The starting design is a 67-residue helical minibinder, modelled against an Hpt domain-containing protein from Paracoccus. Every structure and binding effect here comes from computation, not measurement.

Target: MIDWDRVAELRSDLGPEEFFPVIELFVDEVEAVALRLSRDDAARLERDLHILKGSAWNLGMRGFGDRCGEAEALAAQGAVDAIDLDALLQHYADSKAAFTRDIGRLMAGELPDHGWRDEG

Starting design: SEEERRELLEEFKELAEEAKKARGDERFVEALERFIAKLERGNDEKALKVLYVFLRLFSFFLEGEER

In silico complex, binder last:
């Protein structure tokens, strides 16, 4: 699930010229962390999941962020075998696809109005 | 107030310098330098907001990286 109000807020705050370049850079960074997730080092896994949780929430990828938070808690308990990394990566892929597919419509003027000037 | 705005500007410049050290990524540094330059040139509320939002968006990457 994607928090499109959060995405619209980012668009309004960054403006039309900076939104896509910033978001592309940010998504690339998130993806690099997601693709390096591994059970080999529980402390590293916990730390990477913490980064993904917070970063996903910042971007509005609420569903993926919540799944990362659940996995982070398991890693902190040492229960890394209970974490389904393949399912987590699939959730990321689905979230990215939905984000990419629908963001063009939001940019075309269908964004919610948060009361900030210039884009409304 | 104007004093609060100037104090925030200085704080953001310091954060930007720390962020450049923490992340050597050329695209990140180039974007950050671009936002700082716009702020210094225009020194308006919109330029400040862009820099603030950029740094907040990347906040977990800046905290979570070990250098």
């Amino acid at each position: 699930m994607i928090d499109w109000d959060r995405v619209a807020e980012l668009r309004s705050d960054l403006g039309p010229e900076e939104f896509f370049p910033v978001i592309e850079l940010f998504v690339d960074e998130v993806e690099a962390v997601a693709l390096r997730l591994s059970r080999d080092d529980a402390a590293r896994l916990e730390r990477d999941l913490h980064i993904l949780k917070g970063s996903a929430w910042n971007l509005g990828m609420r569903g993926f962020g919540d799944r990362c938070g659940e996995a982070e808690a398991l890693a902190a308990q040492g229960a890394v075998d209970a974490i389904d990394l393949d399912a987590l990566l699939q959730h990321y892929a689905d979230s990215k696809a939905a984000f990419t597919r629908d963001i063009g419509r939001l940019m075309a003027g269908e964004l919610p109005d948060h009361g900030w000037r210039d884009e409304g | 107030s104007e004093e609060e705005r100037r104090e925030l500007l200085e704080e953001f410049k310091e954060l930007a310098e720390e962020a450049k050290k923490a992340r050597g990524d050329e695209r990140f540094v180039e974007a950050l330098e671009r936002f700082i330059a716009k702020l210094e040139r225009g020194n308006d509320e919109k330029a400040l907001k862009v820099l603030y939002v950029f740094l907040r968006l990347f906040s977990f990457f800046l905290e979570g990286e070990e250098r």

The binder's second and third helices lie against target helices. Binder Phe54, Leu57, Phe58, Phe60 and Phe61 meet a largely nonpolar surface that includes target Val22, Leu25, Phe26 and Ile51, while binder arginines and a lysine pair with target Glu18, Asp28 and Glu29. Each mutant is built on and compared with the best design so far, the reference.

## Mutant 1

Problem: True or false: p.Lys46Arg strengthens predicted binding.

Solution: False; it is essentially unchanged, and the reference stays. This third-helix position keeps its positive charge, and neither side chain makes steady target contact.

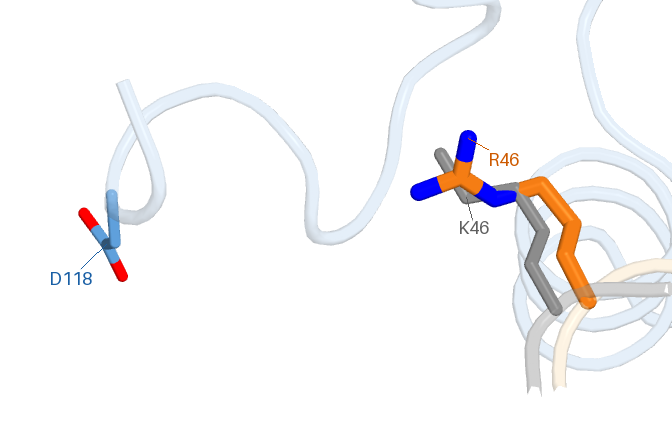
p.Lys46Arg with target Asp118; close-ups show old side chains in gray, new ones in orange and target residues in blue. Throughout, dashed lines are the polar contacts of just the one model drawn; the text counts only contacts that most of the models share.

## Mutant 2

Problem: Is p.Phe28Val + p.Val53Thr beneficial, detrimental or neutral?

Solution: Beneficial in the prediction, and this becomes the reference. The smaller Val28, in helix two, keeps target Leu25 and adds Glu29. Thr53 still meets target Asp13 and Leu14, where its hydroxyl may suit the partly polar surroundings. Neither change is tested alone, so neither gets the credit.

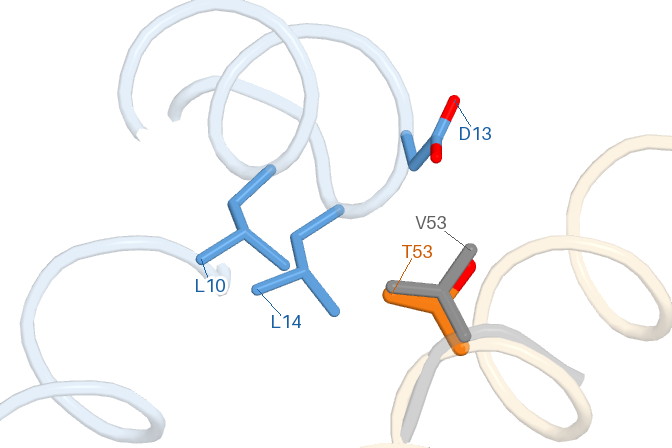
p.Val53Thr with target Leu10, Asp13 and Leu14.

## Mutant 3

Problem: Would ordering p.Arg56Glu give me a better binder?

Solution: No, a computed equivalent, so it is not kept. Binder Arg56 only grazes target Asn58, whereas Glu56 makes a backbone hydrogen bond to it. Such a bond needs no particular side chain, and the charge reversal appears tolerated.

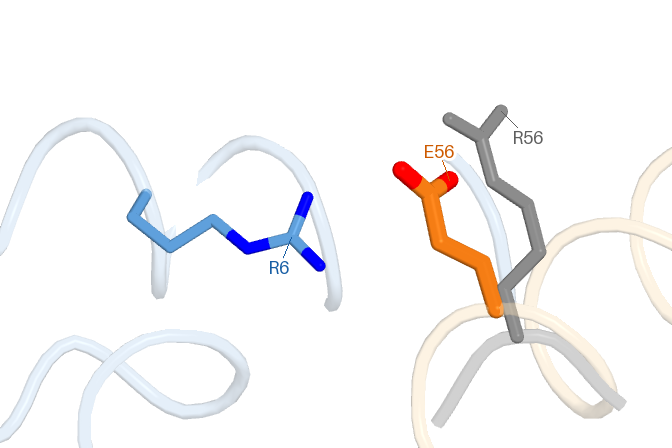
p.Arg56Glu with target Arg6.

## Mutant 4

Problem: Should p.Arg34His bind worse than the reference?

Solution: No, it is expected to bind about the same, and the reference stands. Binder Arg34's salt bridge to target Glu18 dwindles to a faint touch from histidine. Binder Lys38 also pairs with Glu18, perhaps making that bridge dispensable.

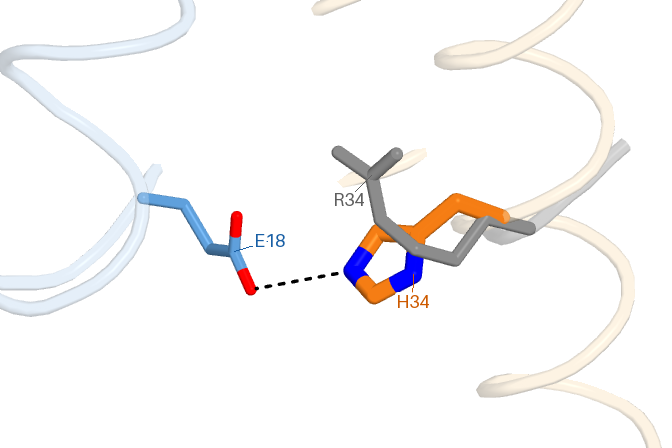
p.Arg34His with target Glu18.

## Mutant 5

Problem: Would p.Phe58Leu outcompete the reference?

Solution: No, it is predicted to lose. Binder Phe58, in helix three, spans target Val22, Leu25 and Phe26; leucine reaches only Phe26. Binder Phe54 picks up target Leu25 and Phe26, but apparently cannot make up for the missing ring.

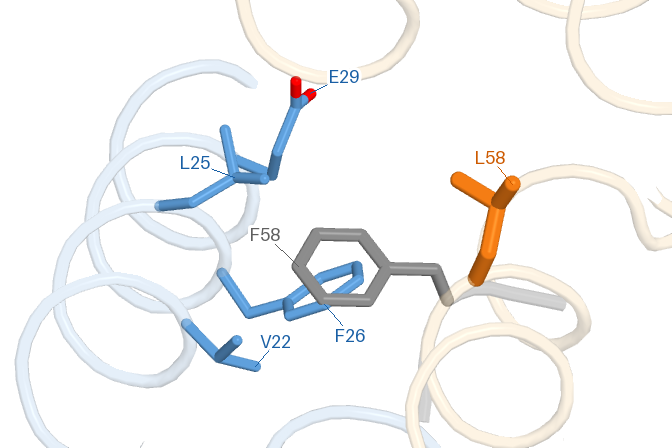
p.Phe58Leu with target Val22, Leu25, Phe26 and Glu29.

## Mutant 6

Problem: Is p.Phe58Tyr + p.Phe61Tyr affinity-enhancing, affinity-reducing or affinity-neutral?

Solution: Strongly affinity-reducing in the model, with no reliable placement on the target. Both original rings rest against target Phe26, and binder Phe61 also covers target Glu29, Val30 and Ile51. Burying a hydroxyl here could be costly, though either change might be responsible.

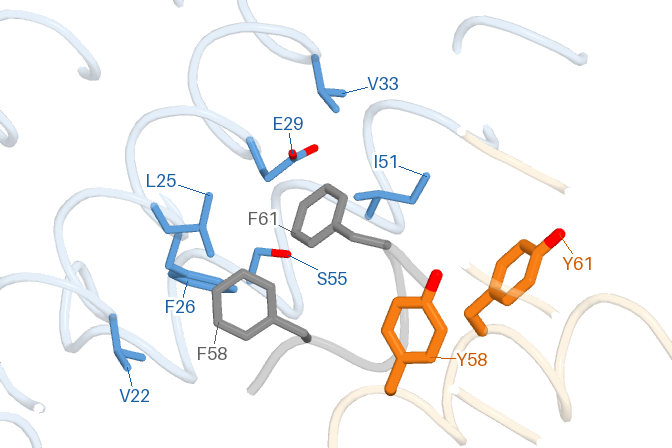
p.Phe58Tyr + p.Phe61Tyr laid onto the earlier pose, with target Leu25, Phe26, Glu29 and Ile51.

## Mutant 7

Problem: True or false: p.Leu32Ala + p.Val50Ala strengthens binding.

Solution: False; predicted binding gets weaker. Binder Val50 sits against target Leu14, while alanine only brushes Asp13 and Leu14. Binder position 32 has no steady target contact either way, but losing its leucine could loosen the binder's own fold.

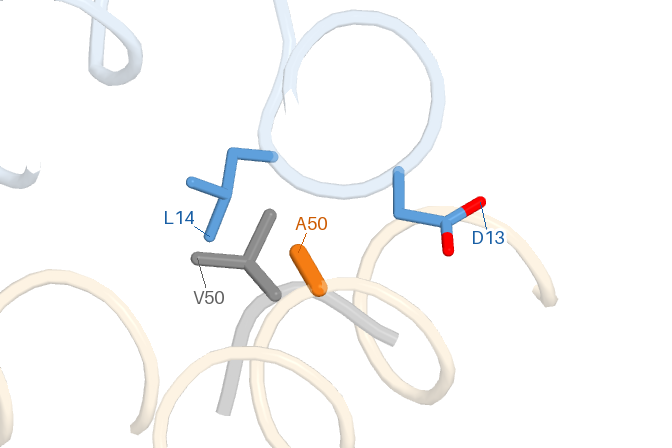
p.Val50Ala with target Asp13 and Leu14.

## Mutant 8

Problem: Which label fits p.Phe54Asn + p.Phe60Asn: beneficial, detrimental or neutral?

Solution: Highly detrimental, as computed, and the binding pose becomes uncertain. Binder Phe54 had covered target Val22, and binder Phe60 had lain over target His50, Ile51 and Gly54. Small polar amides probably cannot replace that much nonpolar surface.

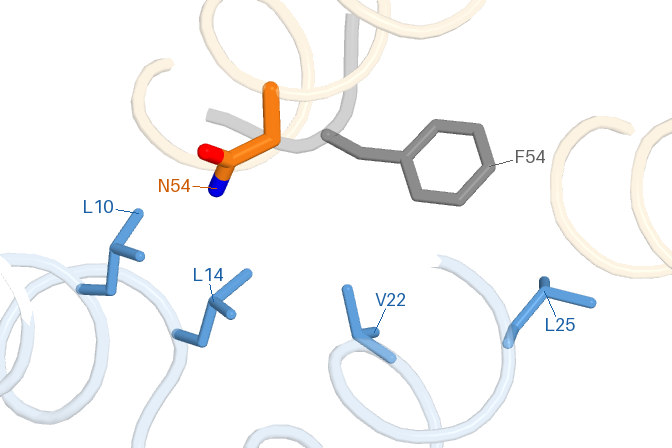
p.Phe54Asn laid onto the earlier pose, with target Leu10, Leu14, Val22 and Leu25.

## Mutant 9

Problem: Would ordering p.Leu57Tyr + p.Glu66Lys get me a better binder?

Solution: No, a far worse one is predicted, with no dependable pose. Binder Leu57 nestles against target Phe26 and Asn58, where tyrosine may be too bulky or polar. Binder Glu66 has no steady target contact, but its charge reversal could also contribute.

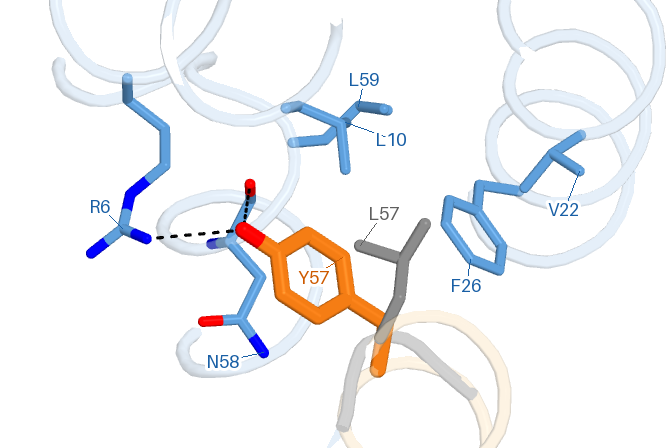
p.Leu57Tyr with target Leu10, Phe26, Asn58 and Leu59.

## Mutant 10

Problem: Should we expect p.Leu57Ser + p.Phe61Tyr to bind worse than the reference?

Solution: Yes, far worse in the model, which finds no convincing placement. Both binder positions border target Phe26. Serine removes nonpolar bulk and tyrosine adds a hydroxyl, so either could spoil the packing.

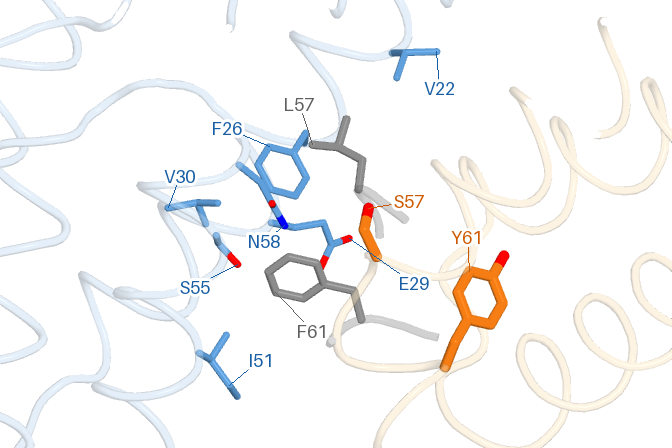
p.Leu57Ser + p.Phe61Tyr laid onto the earlier pose, with target Phe26, Val30, Ile51 and Asn58.

## Mutant 11

Problem: Would p.Arg23Ala + p.Leu57Phe beat the reference to the target?

Solution: No, it would plausibly lose, by the prediction. Alanine removes the first helix's salt bridge to target Glu29. Binder Phe57 adds target Val30 and Ser55 to leucine's contacts, yet binder Phe58 loses target Val22. The larger ring may displace its neighbours, though the lost bridge could matter too.

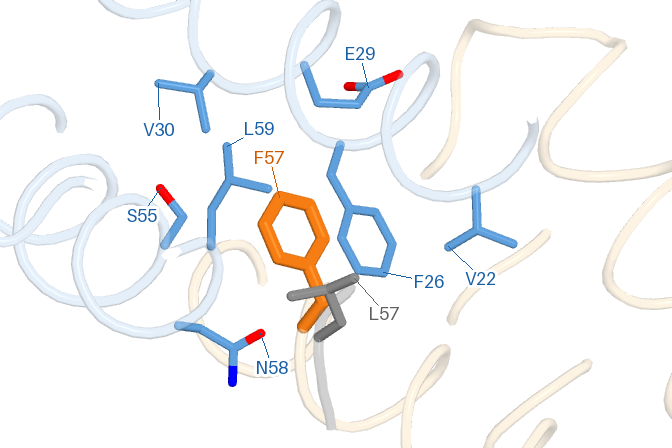
p.Leu57Phe with target Phe26, Val30, Ser55 and Asn58.

## Mutant 12

Problem: Does p.Ala31Met + p.Phe61Ile enhance affinity, reduce it or leave it alone?

Solution: It enhances predicted affinity, and both changes enter the reference. Binder Ala31 hardly reaches target Leu25, whereas the long, flexible methionine covers Pro21, Val22 and Leu25. Ile61 keeps target Phe26 and Glu29 but gives up Val30 and Ile51. Binder Leu57 and Ser59 gain hydrogen bonds to target Asn58. Methionine's added packing is an appealing explanation, but it is not isolated.

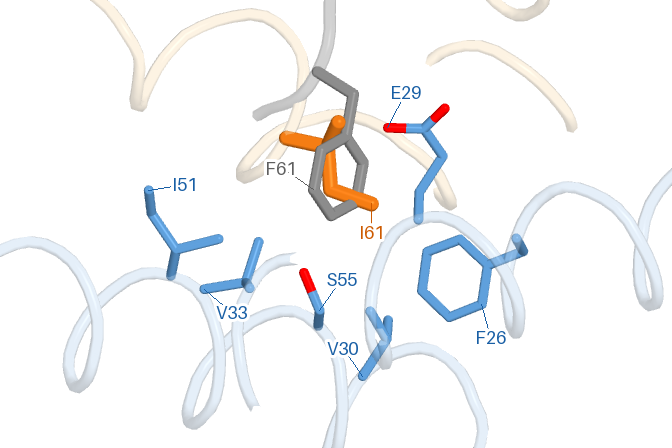
p.Phe61Ile with target Phe26, Glu29, Val30 and Ile51.

## Mutant 13

Problem: True or false: p.Thr53Phe tightens binding.

Solution: False; computed binding is much weaker, without a trustworthy pose. Binder Thr53, like the original valine, fits against target Asp13 and Leu14. An aromatic ring probably needs more room than this spot offers.

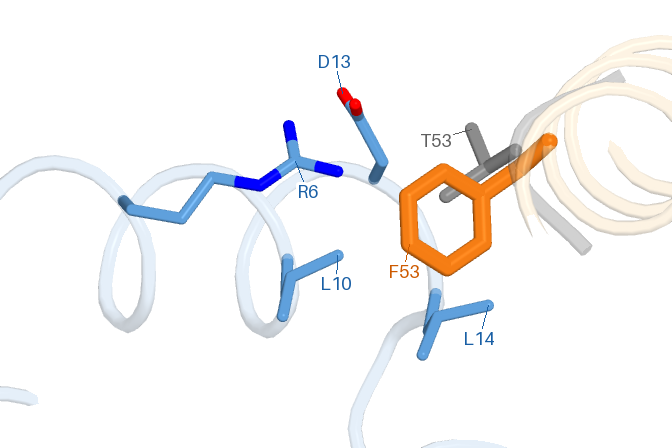
p.Thr53Phe with target Arg6, Leu10, Asp13 and Leu14.

## Mutant 14

Problem: Would you call p.Phe58Leu + p.Gly64Ser beneficial, detrimental or neutral?

Solution: Very detrimental in the prediction. Binder Leu58 keeps target Phe26 but loses Leu25. In the binder's tail, Ser64 trades glycine's backbone hydrogen bond to target Arg47 for contact with Ile51. Leucine already fared badly alone, so serine's share is unclear.

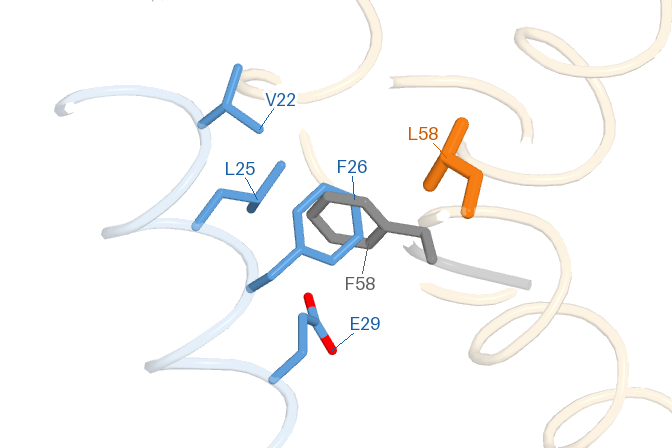
p.Phe58Leu with target Val22, Leu25, Phe26 and Glu29.

## Mutant 15

Problem: Would I get a better binder by ordering p.Phe58Leu + p.Phe60Gly?

Solution: No, a much worse one, as modelled. Binder Leu58 again misses target Leu25. Gly60 abandons target His50, Ile51 and Gly54 and merely skims Ser55. Glycine may also destabilise the helix, but the costs cannot be separated.

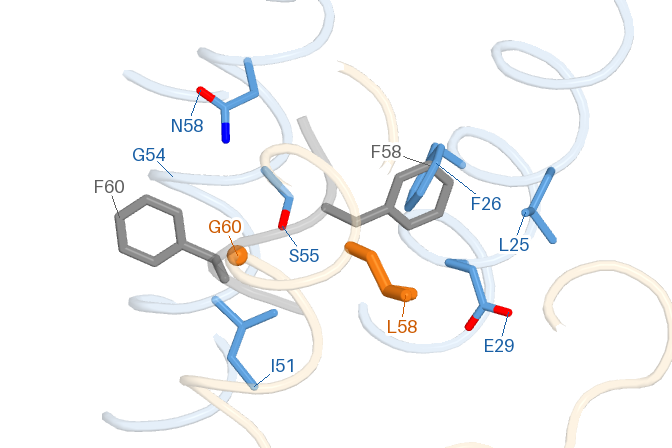
p.Phe58Leu + p.Phe60Gly with target Leu25, Phe26, Ile51, Gly54 and Ser55.

## Mutant 16

Problem: Should p.Arg34His bind worse than the present reference?

Solution: No, the predictions are about level, and the reference stays. This time binder His34 has no steady target contact at all, again suggesting that the arginine's bridge to target Glu18 adds little.

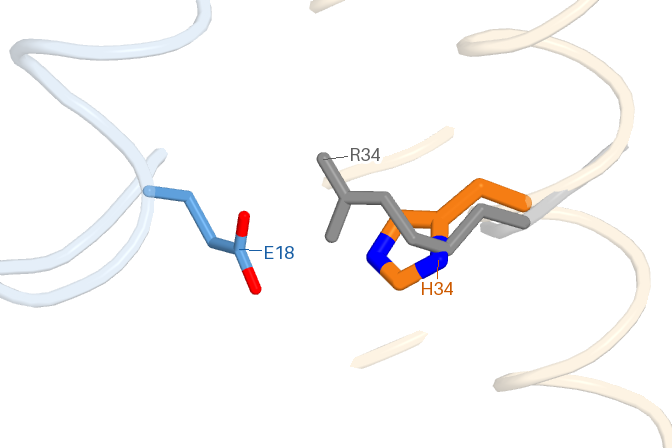
p.Arg34His with target Glu18.

## Mutant 17

Problem: Would p.Glu66Pro outcompete the reference?

Solution: Yes, it is predicted to, and it becomes the reference. Binder Glu66 has no steady target contact, and proline only grazes target Arg36. Its neighbours Glu65 and Arg67, however, gain salt bridges to target Arg47 and Glu29 respectively. Proline may stiffen the tail into a useful shape, outweighing the loss of binder Arg23's bridge and of Ile61's contact with target Phe26.

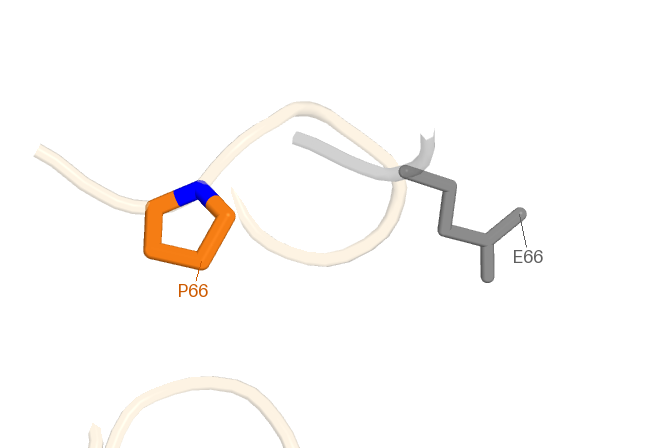
p.Glu66Pro, with the old binder laid onto the new pose and no target residue close enough to draw.

## Mutant 18

Problem: On this reference, is p.Phe58Leu affinity-enhancing, affinity-reducing or affinity-neutral?

Solution: Sharply affinity-reducing in the model. Binder Leu58 holds target Phe26 but drops Leu25, and binder Arg56 and Leu57 lose their backbone hydrogen bonds to target Asn58. The ring may help seat the whole helix.

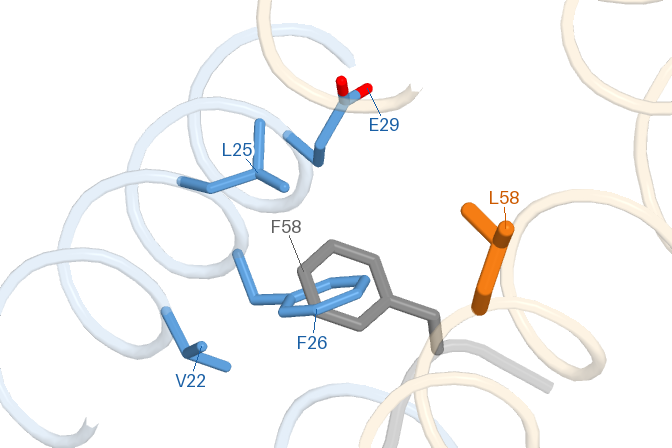
p.Phe58Leu with target Val22, Leu25, Phe26 and Glu29.

## What the target wants

The best design is mutant 17, carrying p.Phe28Val + p.Ala31Met + p.Val53Thr + p.Phe61Ile + p.Glu66Pro. It is predicted to bind far better than the start, with a confidently modelled interface.

Final design: SEEERRELLEEFKELAEEAKKARGDERVVEMLERFIAKLERGNDEKALKVLYTFLRLFSFILEGEPR

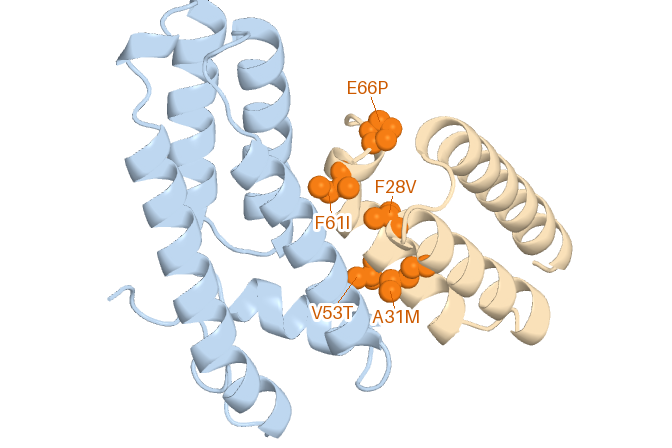
The final complex, with the target pale blue, the binder pale orange and side chains that differ from the start as orange spheres.

The predictions favor nonpolar cover over target Pro21, Val22, Leu25 and Phe26. Binder Phe58 has the clearest support, since leucine there loses every time. Paired changes also support Met31, Phe54, Leu57, Phe60 and Ile61 in the binder. Beside target Asp13 and Leu14, compact side chains such as binder Val50 and Thr53 fare well, and Pro66 appears to position the charged tail for salt bridges. Binder positions 34, 46 and 56 tolerate the changes tried.

The predictions argue against an aromatic ring at binder position 53. With less certainty, because the changes came in pairs, they also disfavor larger rings at 57, trimming 50 or 60, and polar groups at 54, 57, 58, 60 or 61.